The target is a bacterial SPOR domain-containing protein, and the binder is an antibody Fv with a heavy and a light chain. The site mixes greasy and charged surface. L49, V45, P44, P16, V53 and F75 offer hydrophobic area, while E14, R51, E67 and K73 carry charges that a binder must either pair or leave to water. Strand edges also expose backbone groups that need hydrogen-bond partners. The chemical problem is to cover the first kind of surface without stranding the second. Structures and outcomes alike were computed, from modelled complexes, and nothing was measured.

Residues are numbered sequentially along each chain, not by an antibody scheme.

Target sequence: MPDAVKSRYVIQLERPGERVDMEFVRALLGGTGVELDAEYGPVPVNPGLGRFVVRGFASPEARALAERIPGIKFFADARQQPVD

Starting Fv, the first parent sequence: VH: EVQLVESGGGVVQPGRSLRLSCAASGFTFSRNGMHWVRQAPGRGLEWVAVISVVLSRTHYVDSVKGRFTISRDNSKNTLYLQMNSLRAEDTAVYFCASESEDFPNVIEYWGQGTLVTVSS VL: DIQMTQSPSSLSASVGDRVTITCRASQSVGIWLNWYQQKPGKAPNLLIFAGSFLHSGVPSRFSGSGSGTEFTLTISSLQPEDFAAYYCLQTYSSPATFGQGTRLEIK

Predicted starting complex, target first:
């Protein structure tokens, strides 16, 4: 039985005014089905804009739910070099 | 196909104002950060301003703070730069630029630019 | 603000040469550095993003390396169409900042 295929993503968060750590990210995404990589991030990538990245796995449904949250954007995980 | 088309450039005297527009298509405008970048004739590129997605946070290069305002209208897929109190040093081609849909925090797409000339 | 120092400011080379251009940041930018090519009268084109990823459609003779404070753009076998200006850009911190540029002339 095929389950929904999960893909690996880099997930950008823009949460200005928030203290963004992994506990915050888990709480924000907890109901969506995104499986966060606990060993990665959140990596600041323009903290003045409140921008951080994490990594995770998600089905199309989990991605769709997560992208309804303001400031969440998914990118395909680059296979050549990990984002650190 | 992503397209960014700037307009509103021209010749103005110092102290005057201009408003630049950038019409965007081919991507989800409301989900991408947008930038203005300028290039004085014969000179290098200079980043000018960004407007983010959430809360439309803005940042500017120091030389334009208090004079320039970046804004966006997501219903029209249009980015703006209001330039007040123009100086000769603001003479440049102004490029509209969009962040990538393929990788975070990358300025990927560019317009053709519009020329602003400030001379007395 | 993070200053980007690009070197050399200009260089001349022959078709087939290996060319390197460097950018140094005044403080760490992680991997958040892009390389652009700009031909006269045109907008910049993205070549390399996140320090080392080749942008779609860019010839494989272009490569990028580095992280933190020092980054290198390499053209492994220079072609006549590579005559252009080259810029690095850090996007880690606002204001984003360009290097001053490198003008590459083909002998």
């Amino acid at each position: 039985m095929p389950d929904a295929v999960k893909s690996r993503y880099v997930i950008q968060l823009e949460r200005p005014g928030e203290r963004v750590d992994m506990e915050f990210v888990r709480a924000l995404l907890g109901g969506t089905g995104v499986e966060l990589d606990a060993e990665y991030g959140p990596v600041p990538v323009n903290p003045g804009l409140g921008r951080f990245v994490v990594r995770g796995f998600a089905s199309p449904e989990a991605r769709a739910l997560a992208e309804r949250i303001p400031g969440i954007k998914f990118f395909a995980d680059a296979r050549q070099q990990p984002v650190d | 196909e992503v397209q960014l088309v700037e307009s509103g450039g021209g010749v103005v005297q110092p102290g005057r104002s201009l408003r630049l527009s950038c019409a965007a298509s081919g991507f989800t405008f409301s989900r991408n950060g947008m930038h203005w970048v300028r290039q004085a004739p014969g000179r290098g590129l200079e980043w000018v301003a960004v407007i983010s997605v959430v809360l439309s946070r803005t940042h500017y290069v120091d030389s334009v703070k208090g004079r320039f305002t970046i804004s966006r209208d997501n219903s029209k897929n249009t980015l703006y730069l209001q330039m007040n109190s123009l100086r000769a040093e603001d003479t440049a081609v102004y490029f509209c630029a969009s962040e990538s849909e393929d990788f975070p925090n990358v300025i990927e797409y560019w317009g053709q630019g519009t020329l602003v000339t400030v001379s007395s | 603000d993070i200053q980007m120092t690009q070197s050399p400011s200009s260089l001349s080379a022959s078709v087939g040469d290996r060319v390197t251009i460097t950018c140094r940041a005044s403080q760490s930018v992680g991997i958040w550095l892009n390389w652009y090519q700009q031909k006269p009268g045109k907008a910049p084109n993205l070549l390399i993003f996140a320090g080392s990823f080749l942008h779609s459609g860019v010839p494989s003779r272009f490569s990028g390396s580095g992280s933190g404070t020092e980054f290198t753009l390499t053209i492994s076998s220079l072609q006549p169409e590579d005559f252009a200006a080259y810029y690095c850009l850090q996007t880690y911190s606002s204001p984003a900042t360009f290097g001053q540029g490198t003008r590459l002339e083909i002998k």

In the starting model, heavy R31 and E99 formed salt bridges with target E67 and R51. Heavy V50, S52 and H59 lay against L49, heavy P104 covered V10, V53 and F75, and light W32 and Y92 covered V45.

Mutant 1: CDR-H2 and CDR-H3

This mutant carried heavy V54->A/heavy P104->F. Predicted binding was essentially unchanged, and the parent sequence was kept. In CDR-H2, A54 retained its backbone hydrogen bond to E14 but lost V54's contact with P16. In CDR-H3, F104 kept the contacts of P104 and added Q12, V45 and R51, while heavy N105 lost its side-chain hydrogen bond to the V45 backbone. The larger aromatic ring probably gained surface that was offset by these losses.

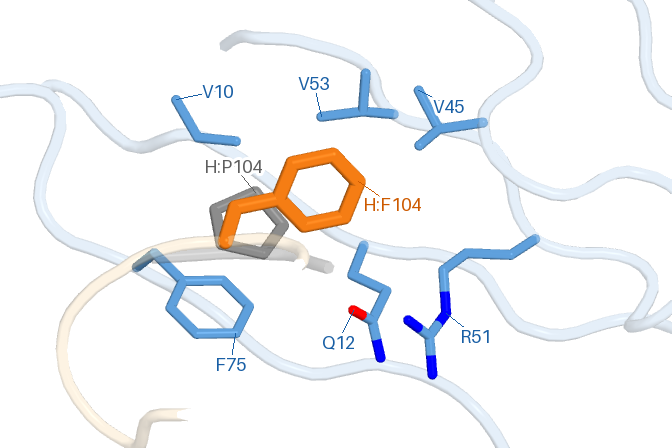
Heavy P104->F, with the old side chain gray, the new one orange and target residues V10, Q12, V45, R51, V53 and F75 blue. The close-ups each come from a single predicted structure, whose polar contacts are dashed; the text counts only contacts that most of the models share.

Mutant 2: CDR-H1 and CDR-H3

The substitutions were heavy R31->S/heavy S100->P. Predicted affinity was far lower, so neither was carried forward. In the parent sequence, R31 paired with E67 and its side chain also hydrogen-bonded to the I72 backbone; S100 made a backbone hydrogen bond to K73. The mutant gave no reliable interface from which to read new contacts. Serine is short and uncharged, so losing the pairing with E67 may have contributed, but the two changes were not separated.

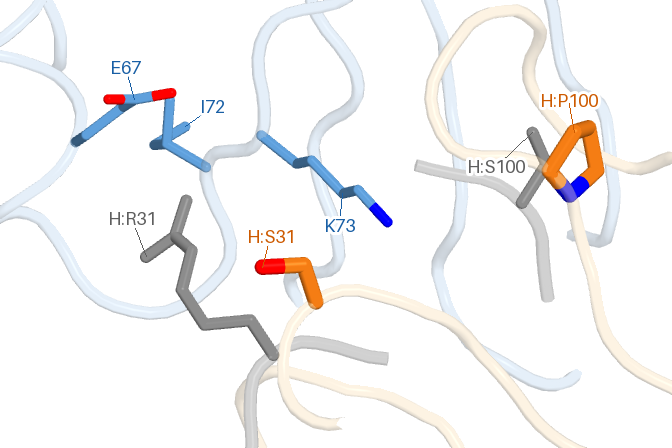
Heavy R31->S and S100->P, shown with target residues E67, I72 and K73.

Mutant 3: both chains

Four substitutions were combined: heavy R57->F/heavy S100->V/heavy F103->Y/light S94->R. Predicted binding was greatly reduced, and the parent sequence stood. Previously, R57 in CDR-H2 lay against P16, S100 held K73 through its backbone, F103 made only slight contact with F75, and light S94 in CDR-L3 hydrogen-bonded to N46. The model of the mutant did not settle into a trustworthy arrangement, so its contacts cannot say which change did the harm.

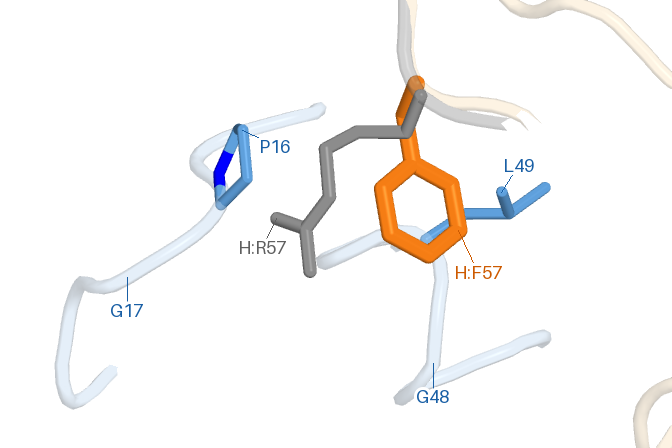
Heavy R57->F, laid onto the earlier design's pose, near target residues P16, G17, G48 and L49.

Mutant 4: CDR-H3 and CDR-L3

Here heavy E99->I was joined to light Y92->L. The prediction was a large drop in affinity, and both substitutions were dropped. E99 had formed a salt bridge with target R51, and the Y92 ring had covered P44 and V45. No dependable interface was modelled for the mutant. Isoleucine cannot pair with arginine's charge, a likely part of the problem, although the simultaneous loss of the tyrosine ring leaves the blame shared.

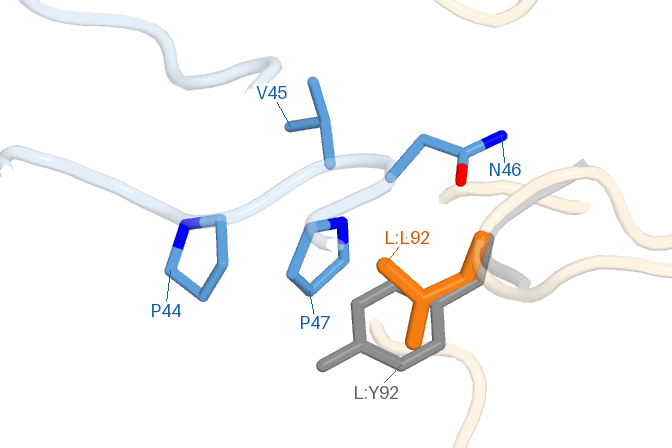
Light Y92->L, laid onto the earlier design's pose, near target residues P44, V45, N46 and P47.

Mutant 5: both chains

The next mutant combined heavy R31->K/heavy R57->T/heavy D102->L/light S94->E. Predicted binding was improved, and all four substitutions entered the parent sequence. K31 gave up the salt bridge with E67 and the bond to I72, but its side chain hydrogen-bonded to the E67 backbone. T57 made only light contact with P16 and L49, and L102 stayed at the margin of F75. Light E94 kept the hydrogen bond to N46 and added packing on N46 and L49, while light T91 gained a backbone hydrogen bond to N46. Glutamate's greater length than serine's plausibly explains the extra contact, but no single substitution can claim the gain.

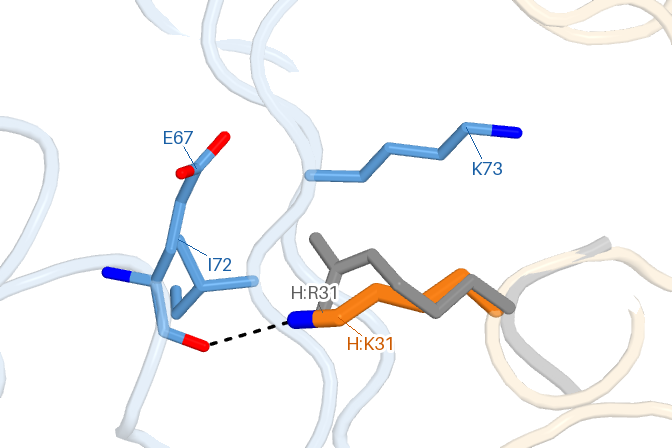
Heavy R31->K, shown with target residues E67, I72 and K73.

Mutant 6: CDR-H2 and CDR-H3

Heavy S52->G and heavy E99->D were tested together. Predicted affinity was again higher, and both joined the parent sequence. G52 touched E14 and L49 as lightly as S52 had, and D99 preserved the salt bridge with R51. Elsewhere, K31 regained a side-chain hydrogen bond to the I72 backbone, V50 packed on L49, and contact with E14 shifted from V54 to V53. Aspartate keeps the negative charge that suits R51; how much each change contributed is unknown.

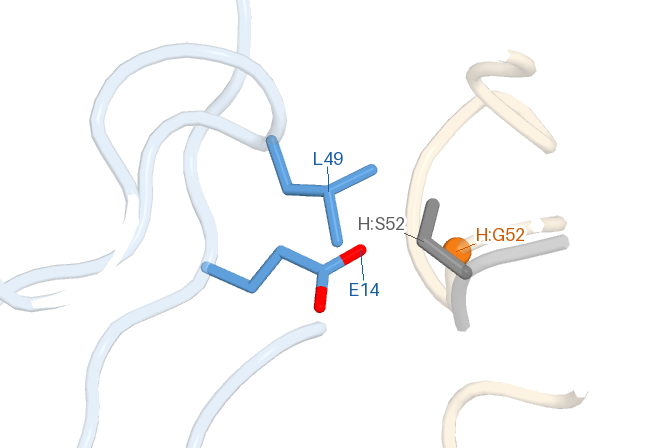
Heavy S52->G, shown with target residues E14 and L49.

Mutant 7: both chains

This one carried heavy G52->A/heavy S100->V/heavy L102->P/light W32->L. Predicted binding was much reduced, and the parent sequence was retained. Yet A52 gained packing on L49, V100 kept its backbone bond to K73, P102 still grazed F75, and L32 in CDR-L1 still covered V45. Among the losses were K31's bond to the I72 backbone and H59's contact with G48. These modest shifts do not account for so large a fall.

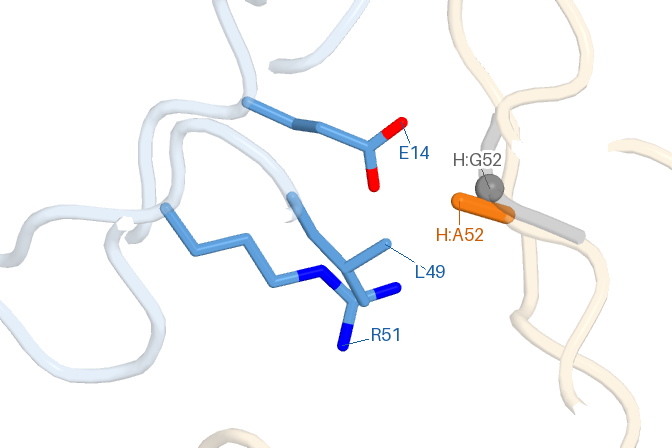
Heavy G52->A, shown with target residues E14, L49 and R51.

Mutant 8: CDR-H2 and CDR-L3

The substitutions were heavy S56->G/light T91->V/light A96->Q. Predicted affinity was lower, though not drastically, and none was carried forward. Position 56 touched nothing on the target before or after. V91 kept the backbone hydrogen bond to N46, and Q96 added a slight contact with that residue. The one recorded loss was T57's packing on L49. Valine removes a polar group beside polar N46, which may have mattered, but the contacts give no firm explanation.

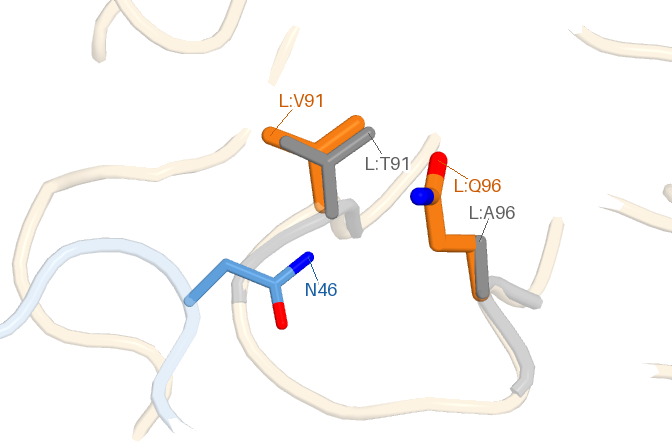
Light T91->V and A96->Q, shown with target residue N46.

Mutant 9: CDR-H3 and CDR-L3

Heavy F103->H was combined with light T91->N/light A96->Q. Predicted binding was improved, and all three substitutions were adopted into the parent sequence. H103 remained at the edge of F75. N91 lost the backbone hydrogen bond to N46 and only brushed V45 and N46, while Q96 touched N46 lightly. Heavy N105 gained a backbone hydrogen bond to Q12 and packing on N46. Polar side chains plausibly suit the surroundings of N46, but the individual contributions remain unresolved.

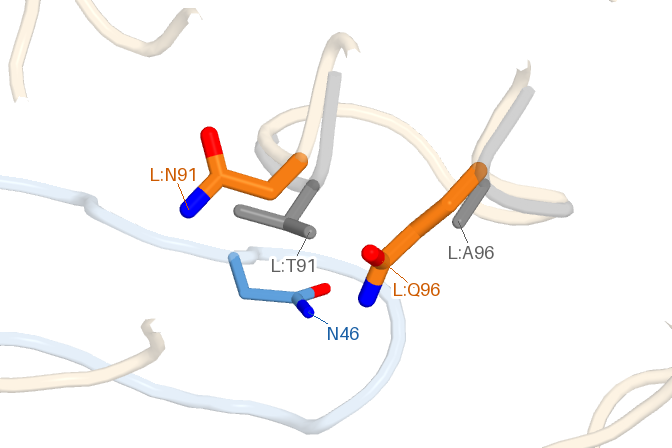
Light T91->N and A96->Q, shown with target residue N46.

Mutant 10: both chains

Heavy V50->W, light G30->R and light E94->Q were introduced together. Predicted affinity fell sharply, leaving the parent sequence in place. V50 had packed on L49, G30 in CDR-L1 had no steady target contact, and E94 had hydrogen-bonded to and packed on N46. The mutant yielded no interface firm enough to interpret. Tryptophan is much larger than valine and may not have fitted over L49, but this remains one suspicion among three changes.

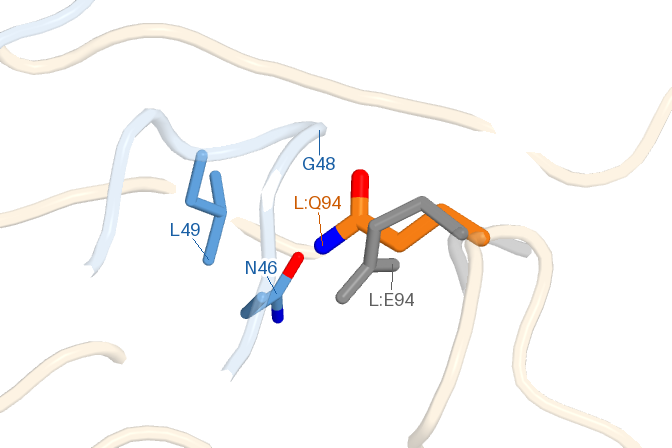
Light E94->Q, laid onto the earlier design's pose, near target residues N46, G48 and L49.

Mutant 11: both chains

The trio was heavy N105->D/light G30->D/light F53->I. A large loss of predicted binding followed, and the parent sequence was unchanged. D105 kept its backbone bond to Q12 and its contacts with N46, and turned the hydrogen bond with R51 into a salt bridge, but lost the side-chain bond to the V45 backbone. D30 grazed V43, and I53 in CDR-L2 moved its contact from P82 to A78. K31 also lost its bonds to the E67 and I72 backbones. Asparagine's amide may serve this mixed site better than a carboxylate, since an added salt bridge did not rescue the mutant.

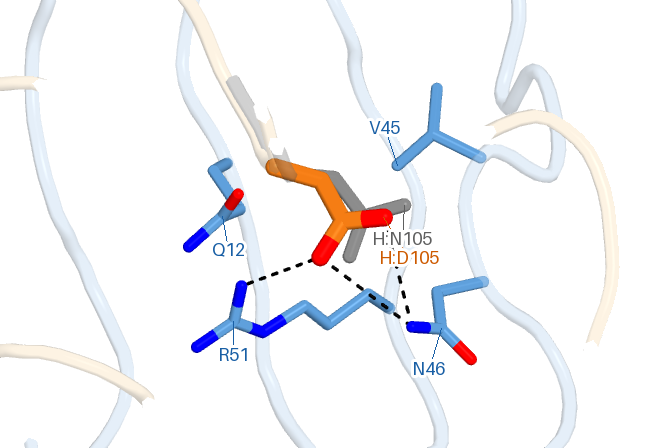
Heavy N105->D, shown with target residues Q12, V45, N46 and R51.

Mutant 12: both chains

Heavy S100->L/light W32->Y/light F49->Y came next. Predicted binding was severely reduced, and nothing was carried forward. The parent sequence had S100's backbone bond to K73, W32 packed on V45, and framework residue F49 just reaching R79. No stable interface emerged in the mutant's model, so the contacts cannot divide responsibility among the three positions.

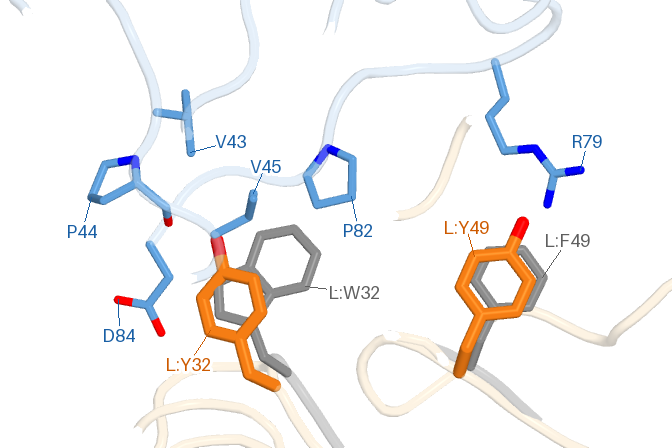
Light W32->Y and F49->Y, laid onto the earlier design's pose, near target residues V43, P44, V45, R79, P82 and D84.

Mutant 13: both chains

Four substitutions were made: heavy V54->K/heavy P104->V/light F53->W/light N91->L. Predicted affinity was far lower, and the parent sequence persisted. K54 lost both the backbone bond to E14 and the packing on P16 and P70. V104 exchanged V53 for V45 and gained a backbone bond to Q81; W53 packed on Q80 and P82, and L91 still only brushed V45 and N46. N105 lost its bonds to Q12 and N46. A charged lysine suits the prolines poorly, which may explain part of the fall.

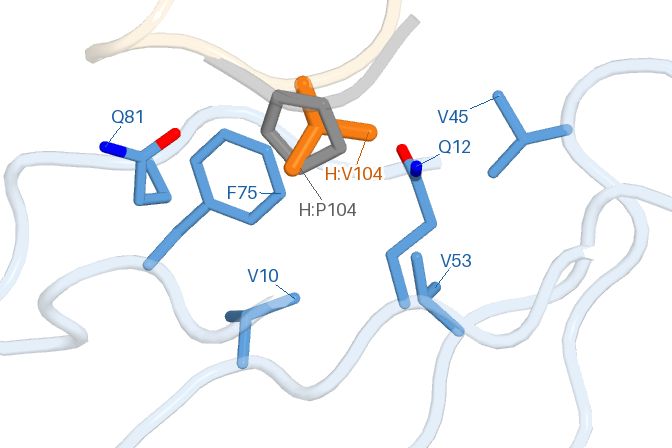
Heavy P104->V, shown with target residues V10, Q12, V45, V53, F75 and Q81.

Mutant 14: both chains

This mutant combined heavy G33->W/light G30->R/light Y92->K. Predicted binding was greatly reduced, so all three were discarded. W33 in CDR-H1 hydrogen-bonded to E14 and packed on E14, N46, L49 and R51, and R30 formed a salt bridge with D84. Against that, K92 lost the packing on P44, V45 and P47, V50 lost L49, and L55 lost P16. Replacing an aromatic ring with a charged chain probably cost hydrophobic cover, and the new contacts did not compensate.

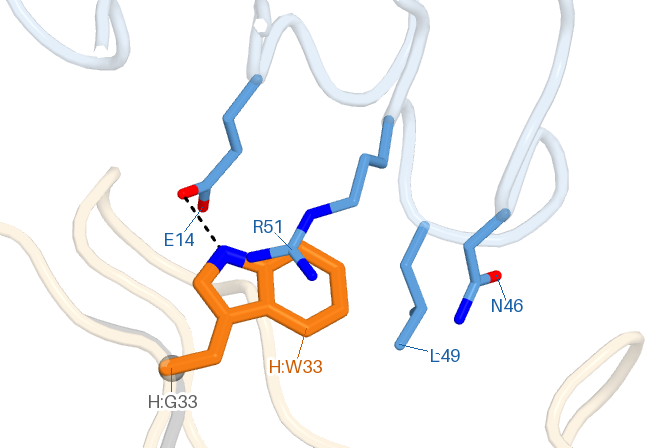
Heavy G33->W, shown with target residues E14, N46, L49 and R51.

Mutant 15: both chains

Heavy V53->F/heavy T57->S were paired with light G30->N/light F53->M. Predicted affinity was much lower, and the parent sequence remained. Heavy F53 kept its backbone bond to E14 and packed on E14 and G71, while S57 shifted from L49 to P16. N30 made no steady contact, and light M53 lost the slight touch on P82. V54 lost P70, and N105 lost N46. The bulkier phenylalanine may have disturbed its neighbors, but the contacts do not isolate a cause.

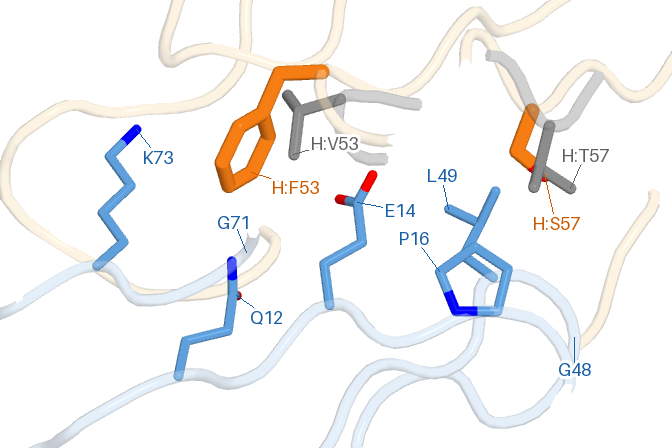
Heavy V53->F and T57->S, shown with target residues Q12, E14, P16, G48, L49, G71 and K73.

The best design overall

The parent sequence left by mutant 9 was the best overall, with predicted binding far better than that of the starting Fv. It combined the substitutions of mutants 5, 6 and 9.

Final Fv: VH: EVQLVESGGGVVQPGRSLRLSCAASGFTFSKNGMHWVRQAPGRGLEWVAVIGVVLSTTHYVDSVKGRFTISRDNSKNTLYLQMNSLRAEDTAVYFCASDSELHPNVIEYWGQGTLVTVSS VL: DIQMTQSPSSLSASVGDRVTITCRASQSVGIWLNWYQQKPGKAPNLLIFAGSFLHSGVPSRFSGSGSGTEFTLTISSLQPEDFAAYYCLQNYSEPQTFGQGTRLEIK

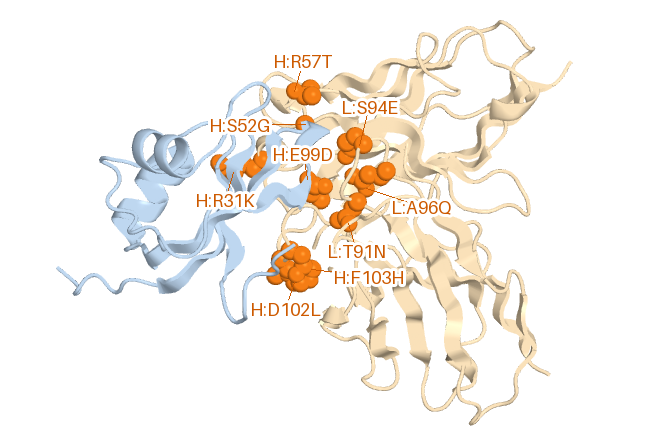
The whole final complex, with the target pale blue, the binder pale orange and the side chains that differ from the start as orange spheres.

What this target wants from a binder

The predictions favor an acidic residue at heavy 99 to pair with R51: aspartate was accepted in an improved mutant, whereas isoleucine appeared in a failing one. At heavy 31, they favor a long, basic side chain that reaches E67 and I72; serine fared badly, though alongside another change. Heavy N105 is best left as asparagine, which bridges V45, N46 and R51.

For the hydrophobic surface, the predictions favor compact residues at heavy 50, 53 and 54 over L49, E14 and P16, and avoid tryptophan, phenylalanine and lysine there, respectively. Threonine at heavy 57 and glycine at 52 came with gains. Heavy P104 suits V53 and F75; phenylalanine was tolerated. Light Y92 should stay aromatic against P44, V45 and P47, since leucine and lysine both accompanied large losses.

Around N46, the favored side chains are polar: glutamate at light 94, asparagine at 91 and glutamine at 96, although glutamine also appeared in a weaker mutant. Heavy S100 and light W32 are safest unchanged, but they were twice altered together, so their separate weights are unknown. Most of these lessons come from combined substitutions and remain provisional. New contacts alone are a poor guide: several mutants gained them and were still predicted to bind far less well.